Reading a nanobody interface on a Rieske domain, one change at a time

Our target is a Rieske domain-containing protein from Ferroplasmaceae, and the sequence we work with may be only one domain of it. Rieske domains typically hold an iron-sulfur cluster and take part in electron transfer.

Target sequence: MLNKNYGFTFMWHNVIKDTDLKDGSIKGITIDGKPLLIIKKDNHVYALDLYCTHENTSLDEGFIENCSIVCPNHFASFDIKSGRVTAGPEGSDEKIKDLGFYQTKIEDGIIMVDF

Our binder is a nanobody, a single antibody domain that touches its target mainly through three loops, CDR1, CDR2 and CDR3. We number its residues straight along the chain.

Starting design: QVQLQESGGGLVQAGGSLRLSCAASGSIFSINTVGWYRQAPGKEREFVAGINSDGVTKYADSVKGRFTISRDNAKNTVYLQMNSLKPEDTAVYYCAVHVSSSLALLLGNPGEKTYWGQGTQVTVSS

A model of the two together, with the target as the first chain:
């Protein structure tokens, strides 16, 4: 099934073994040129864009607070399920864009991401 | 190997103050984000305050205006000044260092992005 997004074809990509990512942990990884942040929380896996939309800081240097991933640069925060901005950068009124988010599944013990 | 040691906890009456310290065994605080977290019995660990390598800070709403995080890179130490303490602040307080994937790999733990201290108890009596 082709994605309606202007002819892009989305495909499931193997990322890492499910057991290689601990609950509450994050991992930045590039698969086929796509920089992704993989998050496991409450034994659910989420996939977002790797880079913060404020100043392009890698979110694999960040941390999880409640249901948000927090960029370490100026603490811009994004919902881990949707990539929507939950807090703008500290000390700035700059509006920033949401992160892209991607569907995930686990098959045969492998975390997979659709992009 | 990163080792973090919290100190400065104790028993204090409501309205009082404490200063927590977190000392690192190596020079890791100057280039990484450091956080204070707390866990009360039967609750999940929660974020309290953070400071990045540039000195930018963030606070949980419940402590904003009462707590101040700071860092002394020469001493490899991060502090949490806690003022106007409330019984609700009673918890074990942990410091943590958040590192990049590349630094985690260099430290021999490629899947571990957060290094935790052992915790220090803060008890606020009414």

How does this starting design sit? It covers a patch built from strands, loops and a short helical stretch. At the centre are two target phenylalanines, Phe63 and Phe75. In the binder, Thr33 of CDR1 and Val56 and Lys58 of CDR2 lie against Phe75, and Val56 also meets target His74. Asn52 of CDR2 hydrogen-bonds to the backbone of target Pro72 and Asn73. His98 of CDR3 rests on Phe63, as does framework Phe47, which also meets Glu65. Further along CDR3, Ser101 hydrogen-bonds to target Asp60, Glu112 forms a salt bridge with target Lys22, and Lys113 hydrogen-bonds to the backbone of Ile26.

Keep one caution in mind: the structures are models, and every verdict on binding is a computer's prediction from the interface, not a laboratory measurement. We try changes one after another, each on the running best, which at first is the starting design.

Begin in CDR2, with K58P, which puts proline in place of lysine. Is it correct to say that this design is predicted to outperform the running best? Incorrect; it is predicted to bind far worse, so Lys58 stays. The lysine lay along target Phe75, while the model finds no reliable placement for the proline design. Proline is shorter and carries no charge, and losing the positive charge near an acidic patch of the target may be part of the cost.

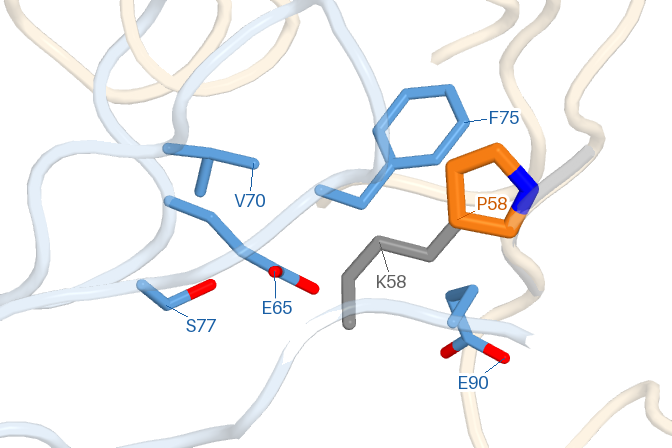
Close-up of K58P, laid onto the earlier design's pose, with the old side chain in gray, the new one in orange and target residues including Phe75 and Glu90 in blue. In every panel, a dashed line is a polar contact in that particular model; the text counts only contacts that most of the models share.

Now V56E, also in CDR2, which trades valine for glutamate. Would ordering it give us a better binder than we have? No, a much worse one is predicted, and Val56 stays. The valine touched target His74 and Phe75; with glutamate, the binding pose is no longer clear. A charged side chain is probably a poor partner for the greasy face of Phe75.

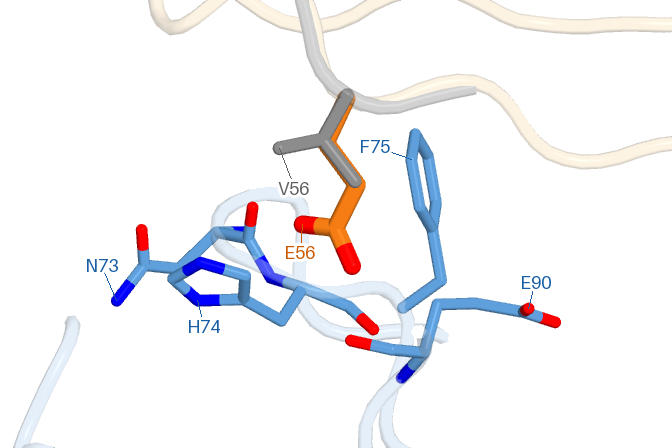
Close-up of V56E, laid onto the earlier design's pose, with target residues Asn73, His74, Phe75 and Glu90.

Over to CDR3 and S101N, asparagine for serine. Give me a call: keep, cut or indifferent? Cut; predicted binding worsens greatly, and Ser101 remains. The serine hydrogen-bonded to target Asp60, and the asparagine design has no dependable pose to compare. Asparagine can also hydrogen-bond, so polarity alone is not the issue; its larger size may be.

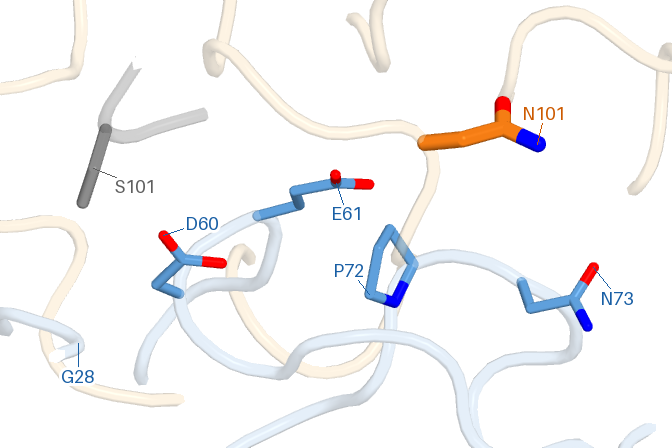
Close-up of S101N, laid onto the earlier design's pose, with target residues including Asp60 and Glu61.

Back in CDR2, D54H replaces aspartate with histidine. Is this design predicted to be worse than the running best? Yes, far worse, so Asp54 is retained. Yet the aspartate made only slight contact with target Asn73, and the model is unsure where the new design sits. The contacts do not explain so large a drop.

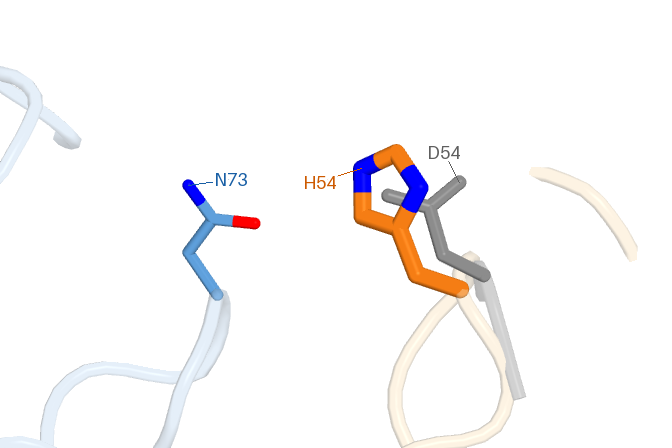
Close-up of D54H beside target residue Asn73.

Next to it in the same loop, N52G swaps asparagine for glycine. Does the change favour binding or disfavour it? It disfavours it, by prediction, and the asparagine stays. Asn52 hydrogen-bonded through its side chain to the backbone of target Pro72 and Asn73. Glycine has no side chain to do that, which plausibly accounts for the loss, though the pose itself is now uncertain.

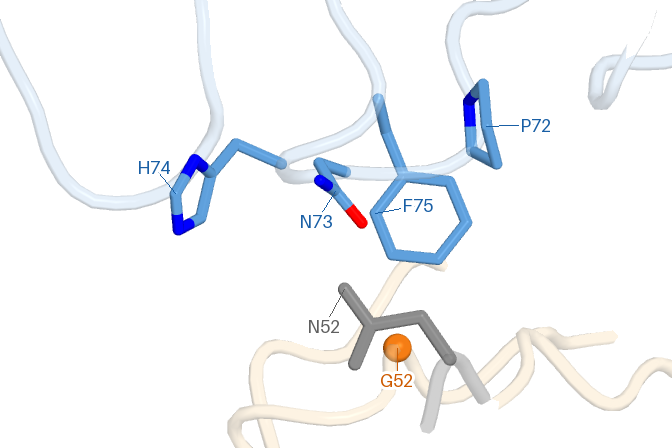
Close-up of N52G, with target residues Pro72, Asn73, His74 and Phe75.

In CDR1, T33F puts phenylalanine where threonine was. Is it correct to say that it should outperform the running best? Incorrect; it is predicted to bind worse, and Thr33 stays. That may surprise you, because the contacts grow: threonine met only target Phe75, while phenylalanine meets Phe63, Pro72 and Phe75. Perhaps the bulkier ring costs more in fit than it returns in contact.

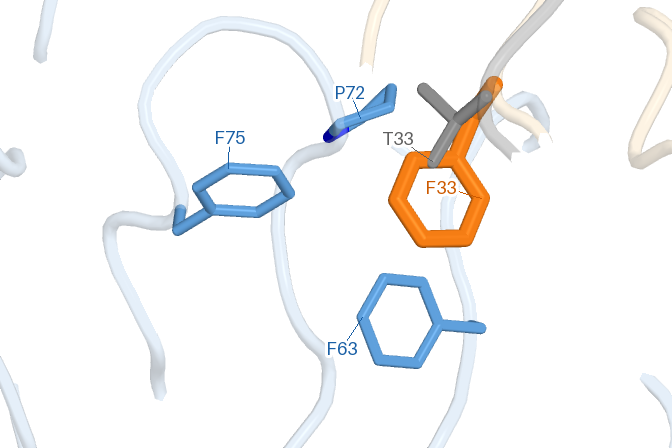
Close-up of T33F, with target residues Phe63, Pro72 and Phe75.

Return to position 58 with K58M, methionine for lysine. Would ordering it give us a better binder? No, a much worse one is expected, and the lysine stays again. Methionine is long and flexible, so it keeps much of lysine's reach toward target Phe75, but it has no charge. Proline lacked one too, so the positive charge looks useful here, although with no settled pose we cannot see what was lost.

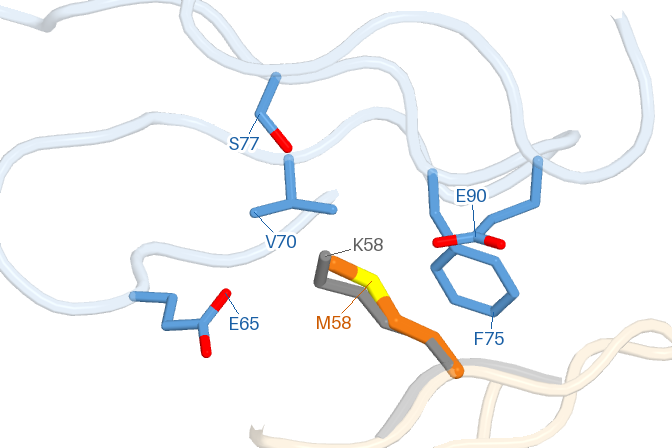
Close-up of K58M, laid onto the earlier design's pose, with target residues including Phe75 and Glu90.

What about H98T in CDR3, threonine for histidine? Keep, cut or indifferent? Cut; predicted binding falls steeply, and His98 stays. The histidine lay against target Phe63, and the threonine design yields no trustworthy pose. Threonine is smaller and has no ring, so it probably offers Phe63 less to rest on.

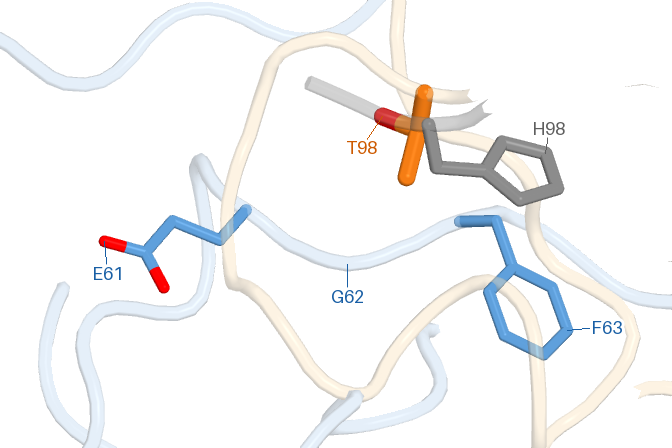
Close-up of H98T, laid onto the earlier design's pose, with target residues Glu61, Gly62 and Phe63.

Now G50H, at the start of CDR2, where histidine replaces glycine. Is this design predicted to be worse than the running best? No, it is better, and it becomes the running best with His50 carried forward. Glycine only grazed target Phe75. Histidine lies against both Phe63 and Phe75 and hydrogen-bonds to Glu65. Nearby, binder Tyr37 gains contact and a hydrogen bond with Glu65, and Ser101 now bonds to the backbone of Asp60, while Phe47 lets go of Phe63. A ring that can also hydrogen-bond seems to suit this mixed spot.

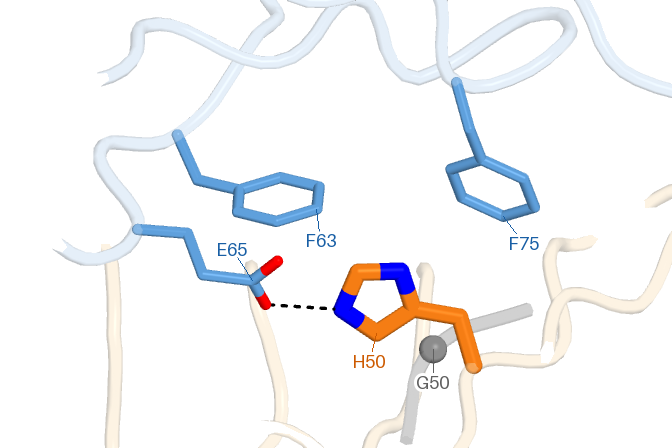
Close-up of G50H, with target residues Phe63, Glu65 and Phe75.

With His50 in place, take H98M, methionine for histidine in CDR3. Does it favour binding or disfavour it? It disfavours it, the prediction says, and His98 stays. Both side chains rest on target Phe63, so the listed contact survives. Methionine is greasy but has no aromatic ring and no polar nitrogen, and one of those may be what histidine contributes.

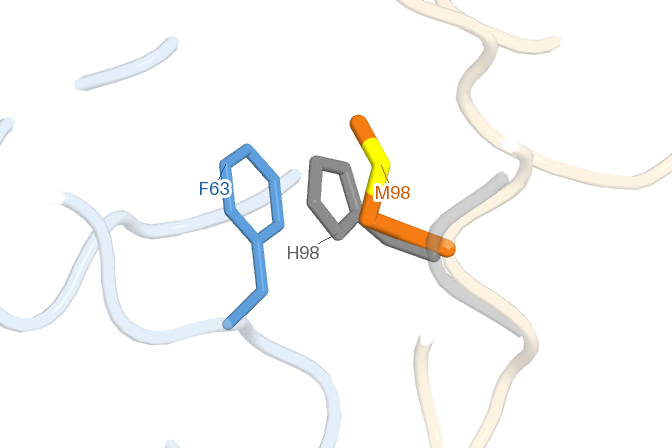
Close-up of H98M against target residue Phe63.

So give the position a ring: H98Y, tyrosine for histidine. Is it correct to say that this design is predicted to outperform the running best? Incorrect; it is predicted to bind worse, and the histidine stays. Tyrosine still lies on target Phe63, but binder Tyr37 loses its packing against Glu65. An aromatic ring is evidently not enough by itself; tyrosine is also larger than histidine, which may disturb its surroundings.

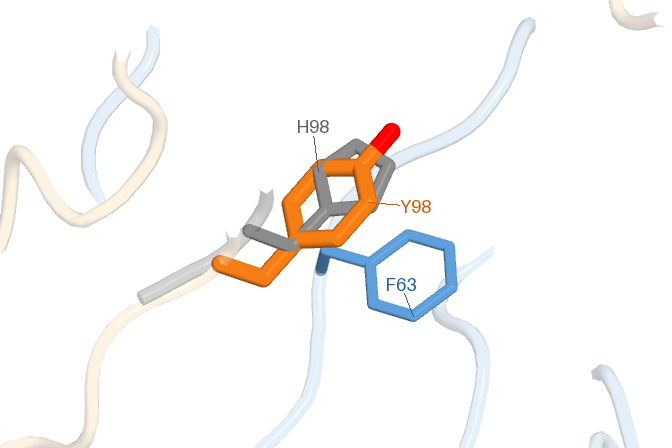
Close-up of H98Y, in the design carrying His50, against target residue Phe63.

Look again at position 56, this time with V56P, proline for valine. Would ordering it give us a better binder? No, a much worse one is predicted, and Val56 stays. Valine sat firmly on target His74 and Phe75; proline only brushes them and Asn73. Since proline is also nonpolar, avoiding charge is not sufficient here. The side chain must apparently fill the space as valine does.

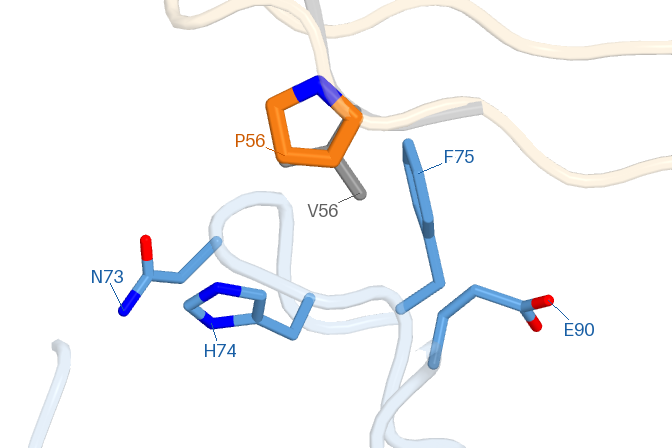
Close-up of V56P, with target residues Asn73, His74, Phe75 and Glu90.

Position 50 again: H50L replaces the new histidine with leucine. Keep, cut or indifferent? Keep; predicted binding improves, and Leu50 goes forward in the running best. Leucine still covers target Phe63 and Phe75 but gives up the hydrogen bond to Glu65, and Tyr37 loses its own bond there. Meanwhile binder Lys113 gains contact with Glu61 and Phe63. A greasy side chain between two phenylalanines is a natural match, and here it seems to outweigh the lost polar bonds.

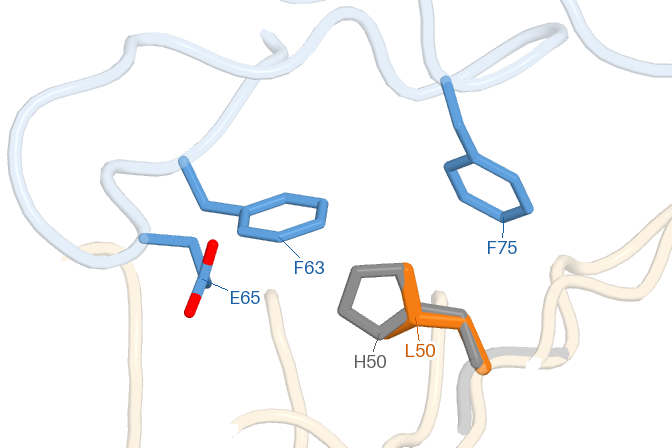
Close-up of H50L, with target residues Phe63, Glu65 and Phe75.

Late in CDR3 comes G111D, aspartate for glycine. Is it predicted to be worse than the running best? Yes, it is worse, and Gly111 stays. The glycine's backbone hydrogen-bonded to target Ser25 and Ile26. Aspartate instead lies against Lys22, an attractive pairing of charges, but those backbone bonds disappear, and Lys113 loses its packing on Ile26, Glu61 and Phe63. One new contact apparently does not repay that.

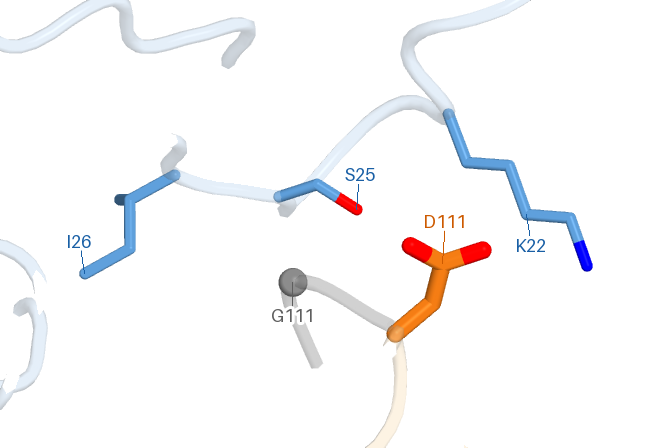
Close-up of G111D, with target residues Lys22, Ser25 and Ile26.

Does H98Y fare differently now that Leu50 is present: does it favour binding or disfavour it? It disfavours it, and by a large predicted margin, so His98 stays once more. Tyrosine again rests on target Phe63. Around it, Ser101 trades its bond to the Asp60 backbone for one to Glu61, Gly111 loses its backbone bond with Ile26, and Lys113 loses its packing there. Tyrosine's extra size is again a reasonable suspect.

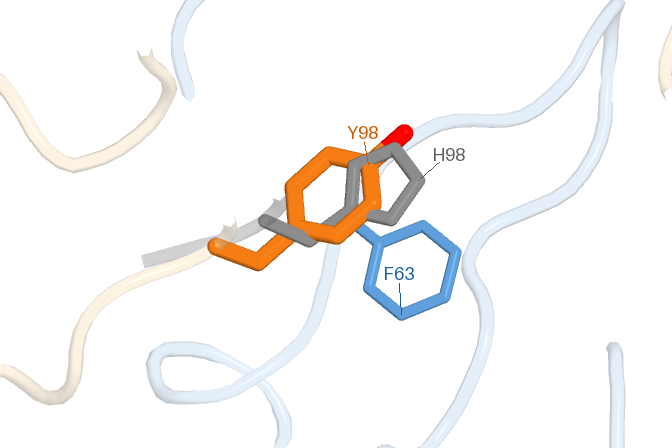
Close-up of H98Y, in the design carrying Leu50, against target residue Phe63.

If leucine covers both phenylalanines, consider L50F, which puts a phenylalanine there. Is it correct to say that it should outperform the running best? Incorrect; it is predicted to be worse, and Leu50 stays. The new ring touches target Phe63 and Phe75 and adds Glu65. But Gly111 loses its backbone bond with Ile26, and Lys113 comes away from Glu61 and Phe63. Phenylalanine is greasy too, so its bulk is the likelier problem.

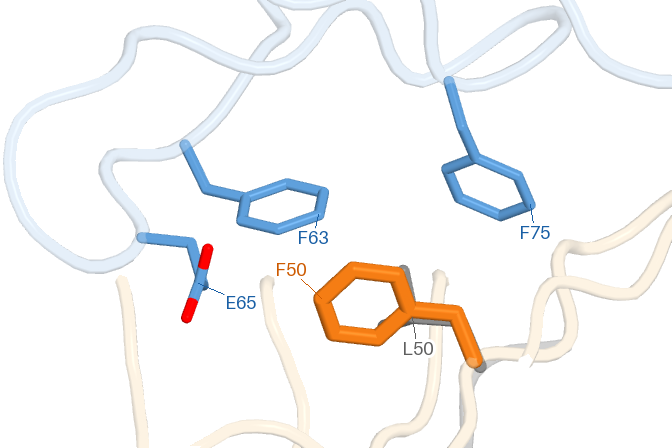
Close-up of L50F, with target residues Phe63, Glu65 and Phe75.

Near the end of CDR3, E112I trades glutamate for isoleucine. Would ordering it give us a better binder than we have? Yes, a better one is predicted, and Ile112 joins Leu50 in the running best. By this stage the glutamate barely met target Ser25, and its original salt bridge with Lys22 was no longer listed. Isoleucine lies against Gly24 and Ser25, and Lys113 gains hydrogen bonds to the backbone of Glu61 and Gly62. A nonpolar side chain probably sits more easily against this uncharged stretch.

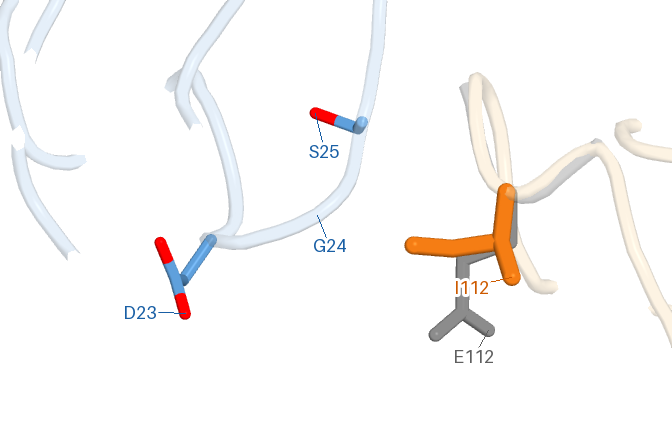
Close-up of E112I, with target residues Asp23, Gly24 and Ser25.

One more, S100A in CDR3, alanine for serine. Keep, cut or indifferent? Cut; predicted binding drops sharply, and Ser100 stays. The residue itself hardly matters by contact: serine grazes target Glu61 and alanine grazes Asn66. The losses lie elsewhere, with Tyr37 leaving Glu65 and Lys113 losing its bonds to the backbone of Glu61 and Gly62. Why removing one hydroxyl should do this, the contacts do not say.

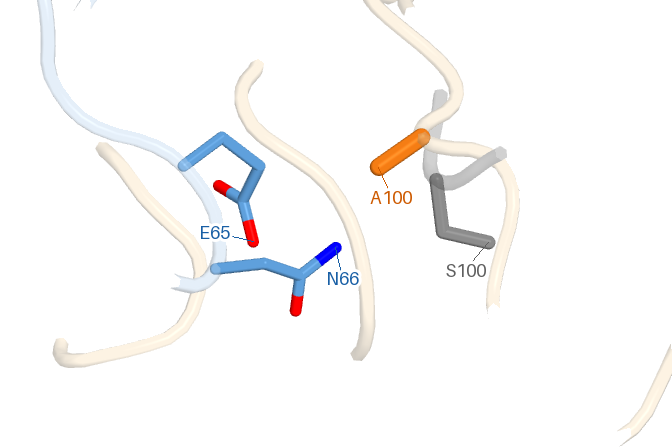
Close-up of S100A, with the old binder laid onto the new pose and target residues Glu65 and Asn66.

So the overall best is the design with Leu50 and Ile112, two positions away from the start, and predicted to bind far better than it.

Final design: QVQLQESGGGLVQAGGSLRLSCAASGSIFSINTVGWYRQAPGKEREFVALINSDGVTKYADSVKGRFTISRDNAKNTVYLQMNSLKPEDTAVYYCAVHVSSSLALLLGNPGIKTYWGQGTQVTVSS

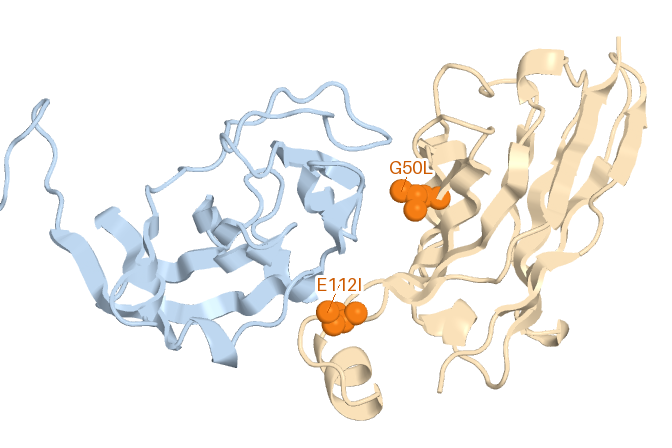
The whole final complex, with the target in pale blue, the binder in pale orange and the side chains that differ from the start as orange spheres.

What, then, does this target want from a binder? The predictions favor a snug, mostly nonpolar cover over target Phe63 and Phe75. At position 50 that means a mid-sized greasy side chain: leucine was preferred to histidine, histidine to glycine, and phenylalanine went too far. Position 56 favors valine, not a charge or a proline. Position 33 favors small threonine over a large ring.

Around that core, polar residues hold the edges. Keep Asn52 for the backbone of Pro72 and Asn73, Lys58 for its length and charge, and Ser101 for the Asp60 region. Keep His98 on Phe63: threonine, methionine and tyrosine were all predicted to be worse, even where contact survived. Leave Gly111 free to bond through its backbone, and favor a nonpolar residue at 112 beside Gly24 and Ser25. Lys113 was never changed itself, but its contacts often shifted with its neighbours', so protect its surroundings. Asp54 and Ser100 also look worth keeping, for reasons the contacts leave open.

Above all, avoid judging a change by contact alone. Several larger side chains touched as much of the target or more, and were still predicted to bind less well.